The starting design is a 73-residue minibinder that lays two helices against the ribosomal silencing factor RsfS from Bacteroidota.

Target sequence: MDQTTTLLNAVIAGIQEKKGKNIATVNLSRLSGAICEYMVICEGNSPTQVSALSDSVWDFARKNAGEKPLSIEGNQTALWIGMDYGTVLVHIFMPEQREFYNLDNLWADVPVTRIPNPD

Starting binder: MSKEVRRRIRNIKHLEERLEFFKEAYEEYEKDPEENKDLIKIMKFVIEFLEKQLEGLKKELKELIEKEEKENQ

Predicted complex (target, then binder):
């Protein structure tokens, strides 16, 4: 399993650990000229949960993939946190911001995988 | 023009429209930079990301058009 896939799985696991919802992975790896391979989008129900999701992603990426992000933005308000891991970009939103910015549909013709929410 | 070229043109046009959306939002948030400090930073990141992606996609489109023109000679 390559390092990007290991990181992607760690990110998803980190989101699931803190009950992140509506996880979508946007696969950019086949898009010629792409500067990253995956974008991962999810949501939390409160700024507190959005922050907790970001912390969990950081922990899981570190422990399971040995990766630190190049940058993290949005931590102060926690309405939208972006975590740049290079080949994987993570976006954690409050639901209203996710709907407004609509990163899910940024590319018209790339595979998007939606991960079912656990009960 | 091939179906593949038309599809890539549509995708690039769609992405350009989304980039303009983010640029317009960014300009509004910069009017109150203290209030929108966090949002300005992440918007700048997204805009730069989209600009780099567009640059790559446009380069690939140009190469595809040139390749198809040579194959049709």
């Amino acid at each position: 399993m390559d390092q990007t896939t290991t990181l992607l799985n760690a990110v998803i696991a980190g989101i699931q650990e803190k009950k992140g919802k509506n996880i979508a992975t946007v696969n950019l790896s086949r898009l010629s000229g792409a500067i990253c391979e995956y974008m991962v989008i999810c949501e939390g129900n409160s700024p507190t949960q959005v922050s907790a999701l970001s912390d969990s992603v950081w922990d899981f990426a570190r422990k399971n993939a040995g990766e630190k992000p190049l940058s993290i933005e949005g931590n102060q308000t926690a309405l939208w946190i972006g975590m740049d891991y290079g080949t994987v970009l993570v976006h954690i939103f409050m639901p209203e911001q996710r709907e407004f910015y609509n990163l899910d549909n940024l590319w018209a013709d790339v595979p998007v995988t939606r991960i079912p929410n656990p009960d | 023009m091939s179906k593949e070229v038309r599809r890539r043109i549509r995708n690039i046009k769609h992405l350009e429209e989304r980039l303009e959306f983010f640029k317009e939002a960014y300009e509004e948030y910069e009017k109150d930079p203290e209030e929108n400090k966090d949002l300005i930073k992440i918007m700048k990141f997204v805009i730069e990301f989209l600009e780099k992606q567009l640059e790559g996609l446009k380069k690939e489109l140009k190469e595809l058009i040139e390749k198809e023109e040579k194959e049709n000679q």

Helix 1 follows the target from Phe100 to Asp109, meeting aromatic and aliphatic side chains as well as exposed backbone. Helix 2 runs from the target's Gly74–Thr77 loop, across a sheet bearing Trp80 and Leu89, to the Leu31–Cys36 loop. All structures and binding effects described here are computed predictions, not measurements.

## Variant 1: Ile42Leu/Leu57Met

With Ile42Leu/Leu57Met, predicted affinity for the target rises. On helix 2, Leu42 keeps isoleucine's contacts with target Glu73 and Trp80 but leaves Ile81, while Met57 trades packing against Leu31 for a light touch on Ser32 and Gly33. Binder Gln53 gains a hydrogen bond to the Gly33 backbone. The helix may sit more comfortably, though neither mutation can be credited alone. This variant becomes the parent.

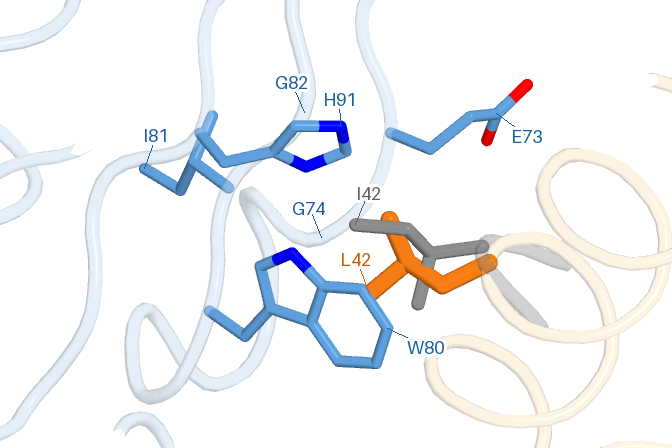
Ile42Leu near target Glu73 and Trp80, with the old side chain gray, the new one orange and target residues blue. In every panel, a dashed line is a polar contact in that particular model; some don't hold up in repeat predictions, and the text doesn't count them.

## Variant 2: Asp38Leu/Phe45Asp

The Asp38Leu/Phe45Asp form is predicted to perform far worse than the parent. Binder Asp38 hydrogen-bonds to target Gln76 and Thr77, and Phe45 rests on target Asp84, Leu89 and His91. The variant cannot be placed reliably, but it plausibly suffers from removing a polar anchor and bringing a negative charge toward Asp84.

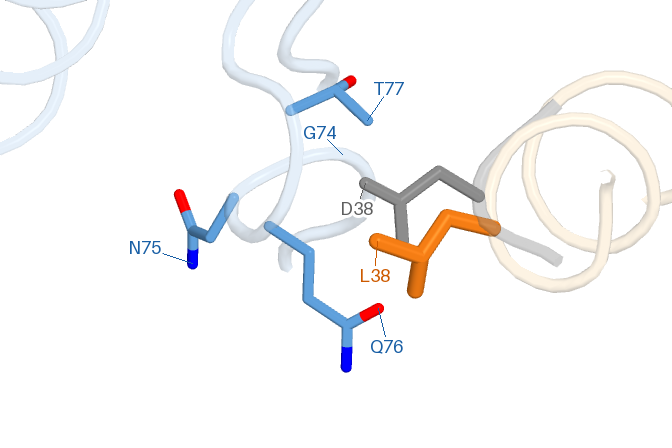
Asp38Leu, laid onto the parent's pose, beside target Gly74, Asn75, Gln76 and Thr77.

## Variant 3: Asp38Val

For Asp38Val, the computed verdict is strongly destabilizing for binding. No dependable pose emerges, and here a single mutation is responsible. Valine cannot accept the hydrogen bonds that aspartate takes from the target's Gln76–Thr77 loop, which suggests that these bonds anchor helix 2.

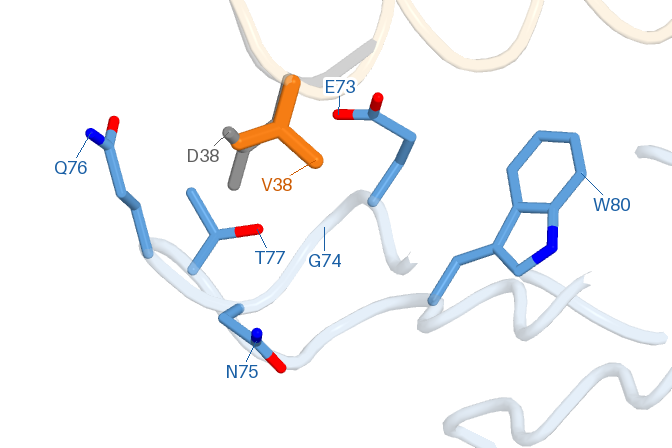
Asp38Val, superimposed on the parent's pose, near target Gly74, Gln76 and Thr77.

## Variant 4: Arg7Asn/Leu42Ala

With Arg7Asn/Leu42Ala, the binder's predicted hold loosens sharply. In the parent, Arg7 of helix 1 forms a salt bridge with target Asp109, and Leu42 covers Glu73 and Trp80. The variant's placement is uncertain. Asparagine lacks the charge and alanine the bulk, and either loss could matter.

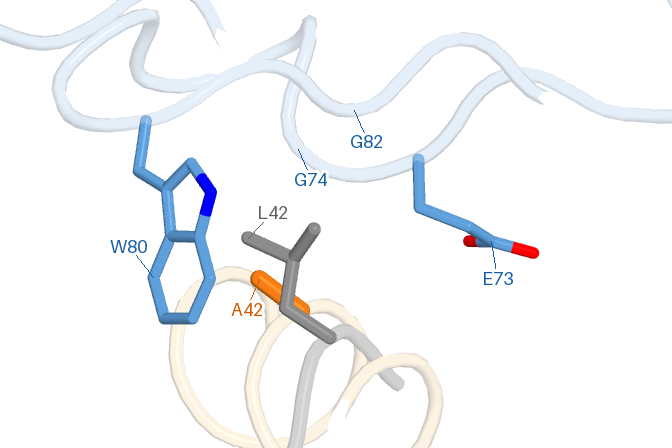
Leu42Ala beside target Glu73, Gly74, Trp80 and Gly82.

## Variant 5: Val46Met

Against the parent, Val46Met likely wins on predicted binding. Both side chains meet target Trp80 from the middle of helix 2, but the longer, flexible methionine may fill this nonpolar space better. Elsewhere, binder Asn11 gains a hydrogen bond to Asp109, and binder Phe22 loses contact with Tyr101. Met46 is carried forward in the new parent.

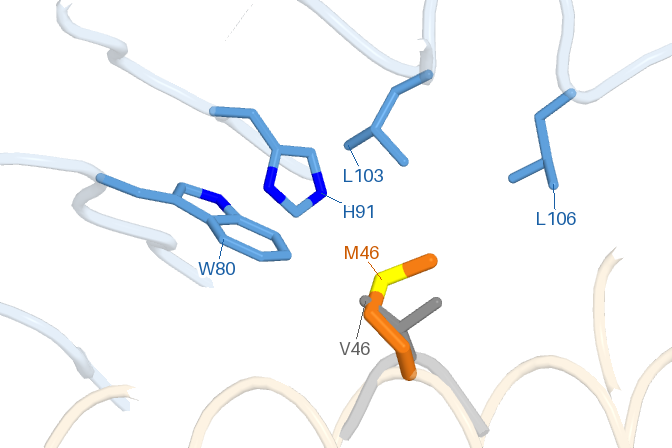
Val46Met among target Trp80, His91, Leu103 and Leu106.

## Variant 6: Gln53Ile

The Gln53Ile variant is predicted to bind far worse. Gln53 of helix 2 hydrogen-bonds to the backbone of target Gly33 and Ile35 and leans on Trp107; isoleucine offers only packing, against Ala34 and Trp107. Binder His14 and Leu15 also lose interactions with target Leu106. Glutamine's missing bonds need not be the cause: a rigid, β-branched side chain may fit poorly beside this loop and disturb both helices.

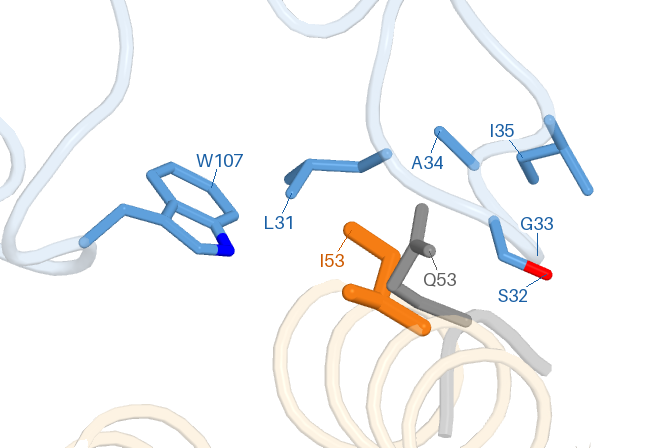
Gln53Ile beside target Gly33, Ala34, Ile35 and Trp107.

## Variant 7: Arg7Glu/Leu39Gly

With Arg7Glu/Leu39Gly, computed affinity falls steeply. Reversing the charge at binder position 7 removes the salt bridge to target Asp109, and binder Asn11 loses its bond to the same residue. Position 39 only grazes target Tyr101 before and after, but glycine may weaken helix 2. The two effects cannot be separated.

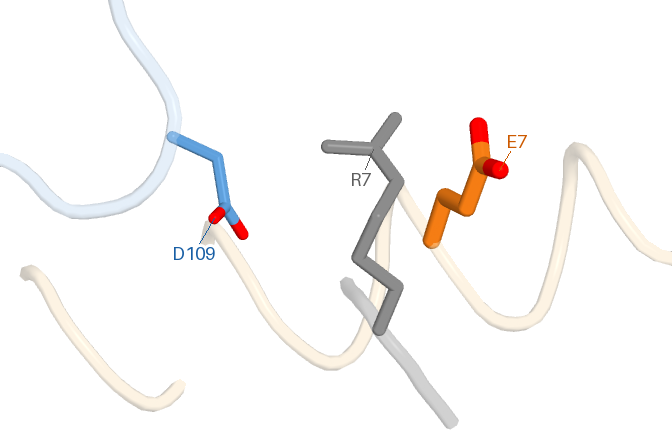
Arg7Glu and target Asp109.

## Variant 8: Leu42Trp/Lys52Ala

The Leu42Trp/Lys52Ala form performs far worse than the parent in the prediction. Trp42 retains target Glu73 and Trp80 and extends to Gly82 and His91, while position 52 still touches Ile35. However, binder Asp38 loses a hydrogen bond to Thr77, and helix 1 loses bonds to Ser32 and Asp109. The large indole may gain its contacts by displacing others.

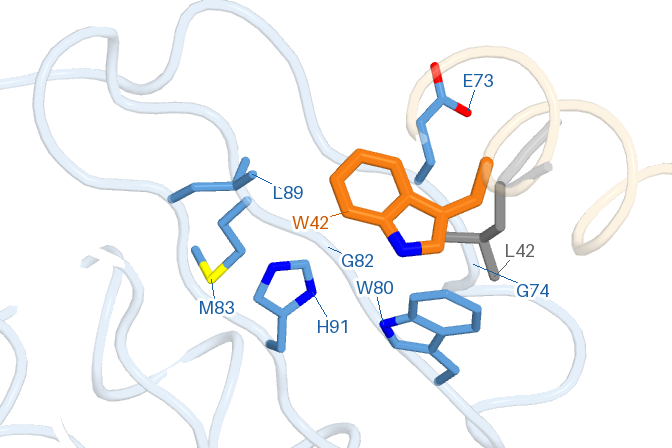
Leu42Trp among target Glu73, Trp80, Gly82 and His91.

## Variant 9: Met46Gln

Met46Gln is computed to destabilize binding. Glutamine still lies against target Trp80, although a distant hydrogen bond from binder Arg8 to Ser32 disappears. Since the two side chains are similar in length, the likely cost is burying a polar amide in a hydrophobic site.

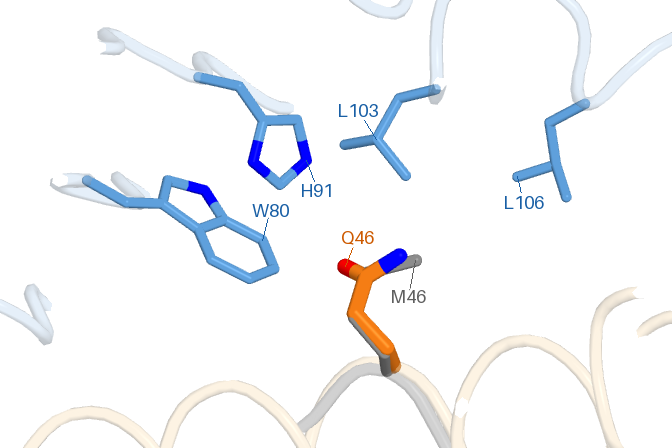
Met46Gln near target Trp80, His91, Leu103 and Leu106.

## Variant 10: Arg18Ser/Phe22Tyr

With Arg18Ser/Phe22Tyr, the modelled hold on the target loosens greatly. On the parent's helix 1, Arg18 bonds to the backbone of target Tyr101 and lies along Leu106, while Phe22 touches Leu103. Serine is probably too short to replace arginine, and tyrosine adds a hydroxyl near nonpolar surface, but there is no trustworthy pose to check either idea.

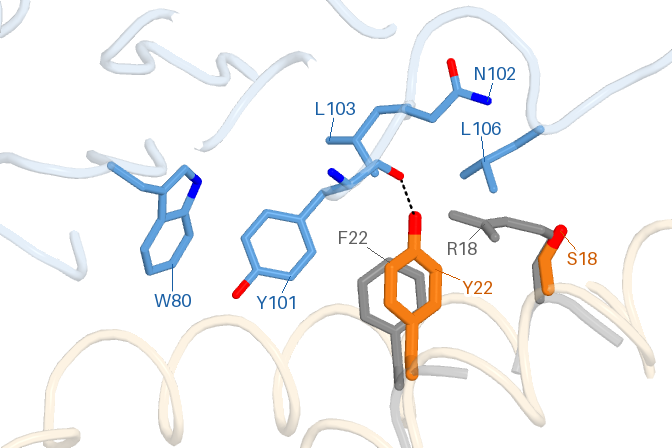
Arg18Ser/Phe22Tyr near target Tyr101, Leu103 and Leu106.

## Variant 11: Phe21Asn/Met57Thr

Against the parent, Phe21Asn/Met57Thr likely loses on binding, by a wide predicted margin. Binder Phe21 nestles against target Phe100 and Tyr101, whereas Met57 merely brushes Ser32 and Gly33. Lost aromatic packing is thus the more plausible cause, though the mutations come together and the variant's position is unresolved.

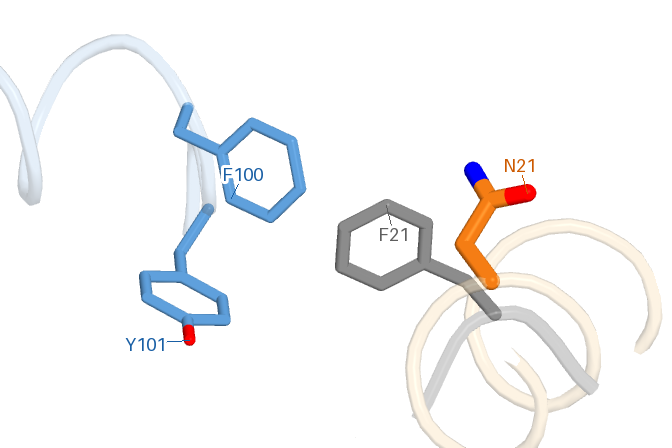
Phe21Asn beside target Phe100 and Tyr101.

## Variant 12: Tyr29Leu/Met43Val

The Tyr29Leu/Met43Val variant is predicted to bind better. Leu29 on helix 1 gives up tyrosine's hydrogen bond to target Tyr101, and Val43 on helix 2 keeps Tyr101 but leaves Trp80. Other binder residues gain: Phe22 reaches Tyr101, Leu39 reaches Trp80 and Met46 reaches Leu103. The smaller side chains may let their neighbours settle closer. Both mutations pass into the new parent.

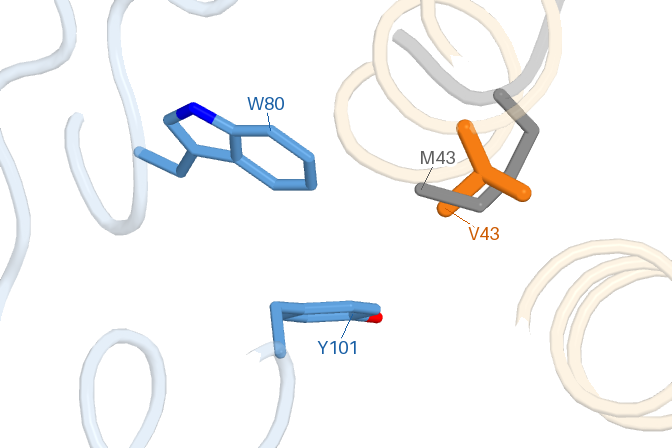
Met43Val beside target Trp80 and Tyr101.

## Variant 13: Phe21Leu/Gln53Lys

With Phe21Leu/Gln53Lys, predicted affinity falls. Leu21 fails to keep phenylalanine's contacts with target Phe100 and Tyr101. Lys53 stays against Trp107 but bonds to the target backbone at Leu31 and Cys36 instead of Ser32, Gly33 and Ile35, and binder Phe49 slips off Ile35. Either the lost ring or the rearranged loop contacts could be responsible.

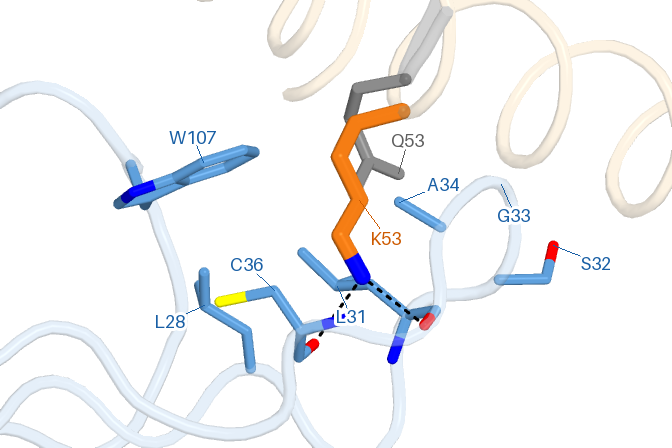
Gln53Lys among target Leu28, Leu31, Ala34, Cys36 and Trp107.

## Variant 14: Gln53Ala/Lys67Glu

The Gln53Ala/Lys67Glu form is expected to perform on a par with the parent. Ala53 forfeits glutamine's backbone bonds but fits against target Ile35 and Trp107, while binder Leu50 gains contact with Trp107 and Glu60 bonds to Ser32. Position 67 makes no lasting target contact in either form. Glutamine's bonds therefore appear dispensable when the replacement is small. The parent is retained.

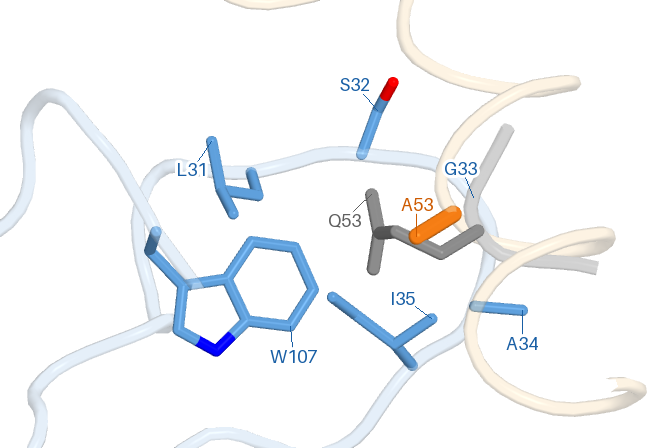
Gln53Ala near target Ser32, Gly33, Ile35 and Trp107.

## Variant 15: Asp38Thr/Leu42His

For Asp38Thr/Leu42His, the predicted verdict is severely destabilizing for binding. Thr38 touches target Gly74 but makes none of aspartate's bonds to Gln76 and Thr77. His42 adds hydrogen bonds to the backbone of Glu73 and Trp80. These apparently cannot offset the lost anchor, the burial of a more polar side chain, or both.

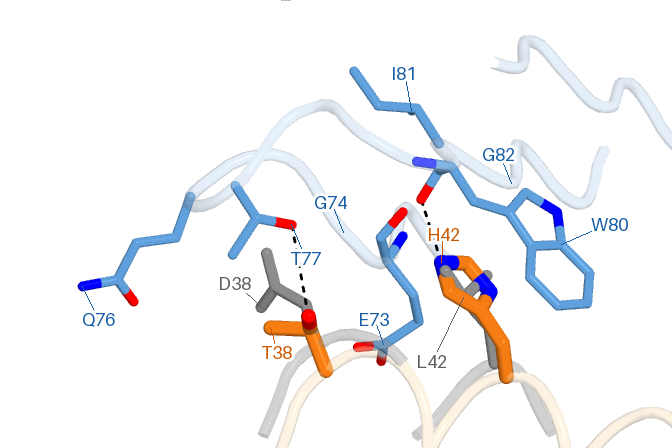
Asp38Thr/Leu42His near target Glu73, Gly74, Gln76, Thr77 and Trp80.

## Variant 16: Phe22Val/Phe49Trp

With Phe22Val/Phe49Trp, the computed hold becomes much looser. Val22 loses phenylalanine's contacts with target Tyr101 and Leu103, and binder Phe21 also parts from Tyr101. On helix 2, Trp49 keeps target Ile35, Cys36, Met39, Leu89 and Trp107 and adds Leu28. A gap beneath helix 1 could explain the result, as could crowding at position 49.

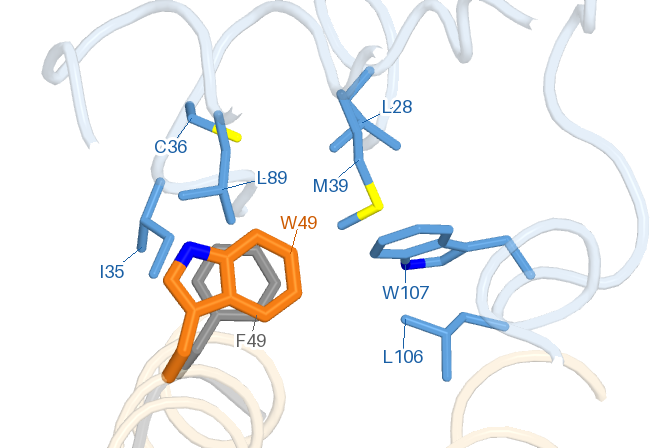
Phe49Trp among target Leu28, Ile35, Cys36, Met39, Leu89 and Trp107.

## The resulting design

The best design is variant 12, which carries Tyr29Leu/Ile42Leu/Met43Val/Val46Met/Leu57Met. It is predicted to bind far better than the starting design, through a confidently modelled interface.

Final binder: MSKEVRRRIRNIKHLEERLEFFKEAYEELEKDPEENKDLIKLVKFMIEFLEKQLEGMKKELKELIEKEEKENQ

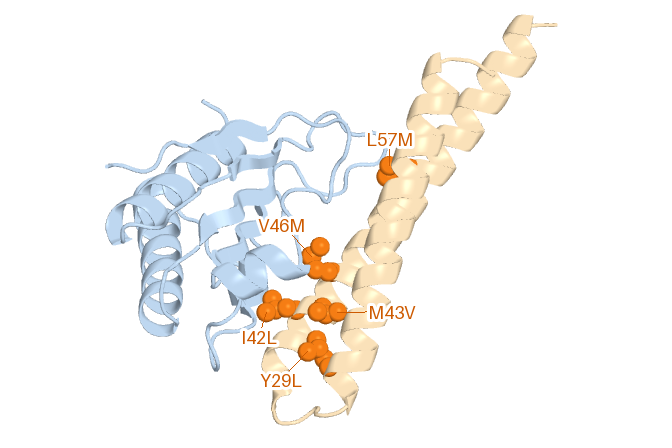
The final complex, with the target pale blue, the binder pale orange and side chains that differ from the start as orange spheres.

Against RsfS, the predictions favor a closely fitted hydrophobic centre flanked by polar anchors. Single mutations give the clearest guidance: aspartate at binder position 38 for the target's Gln76–Thr77 loop, methionine over valine or glutamine at 46 against Trp80, and glutamine over isoleucine at 53.

Paired mutations more tentatively support leucine at 42, phenylalanines at 21 and 22 around target Tyr101, phenylalanine at 49, and the smaller Leu29 and Val43 together. They also support arginines at 7 and 18, directed at target Asp109 and the Tyr101 backbone, and suggest that alanine is tolerated at 53. The favored designs avoid stripping these anchors, putting polar groups in the hydrophobic centre, and enlarging positions 42 or 49 to tryptophan, even where the larger side chain touches more of the target.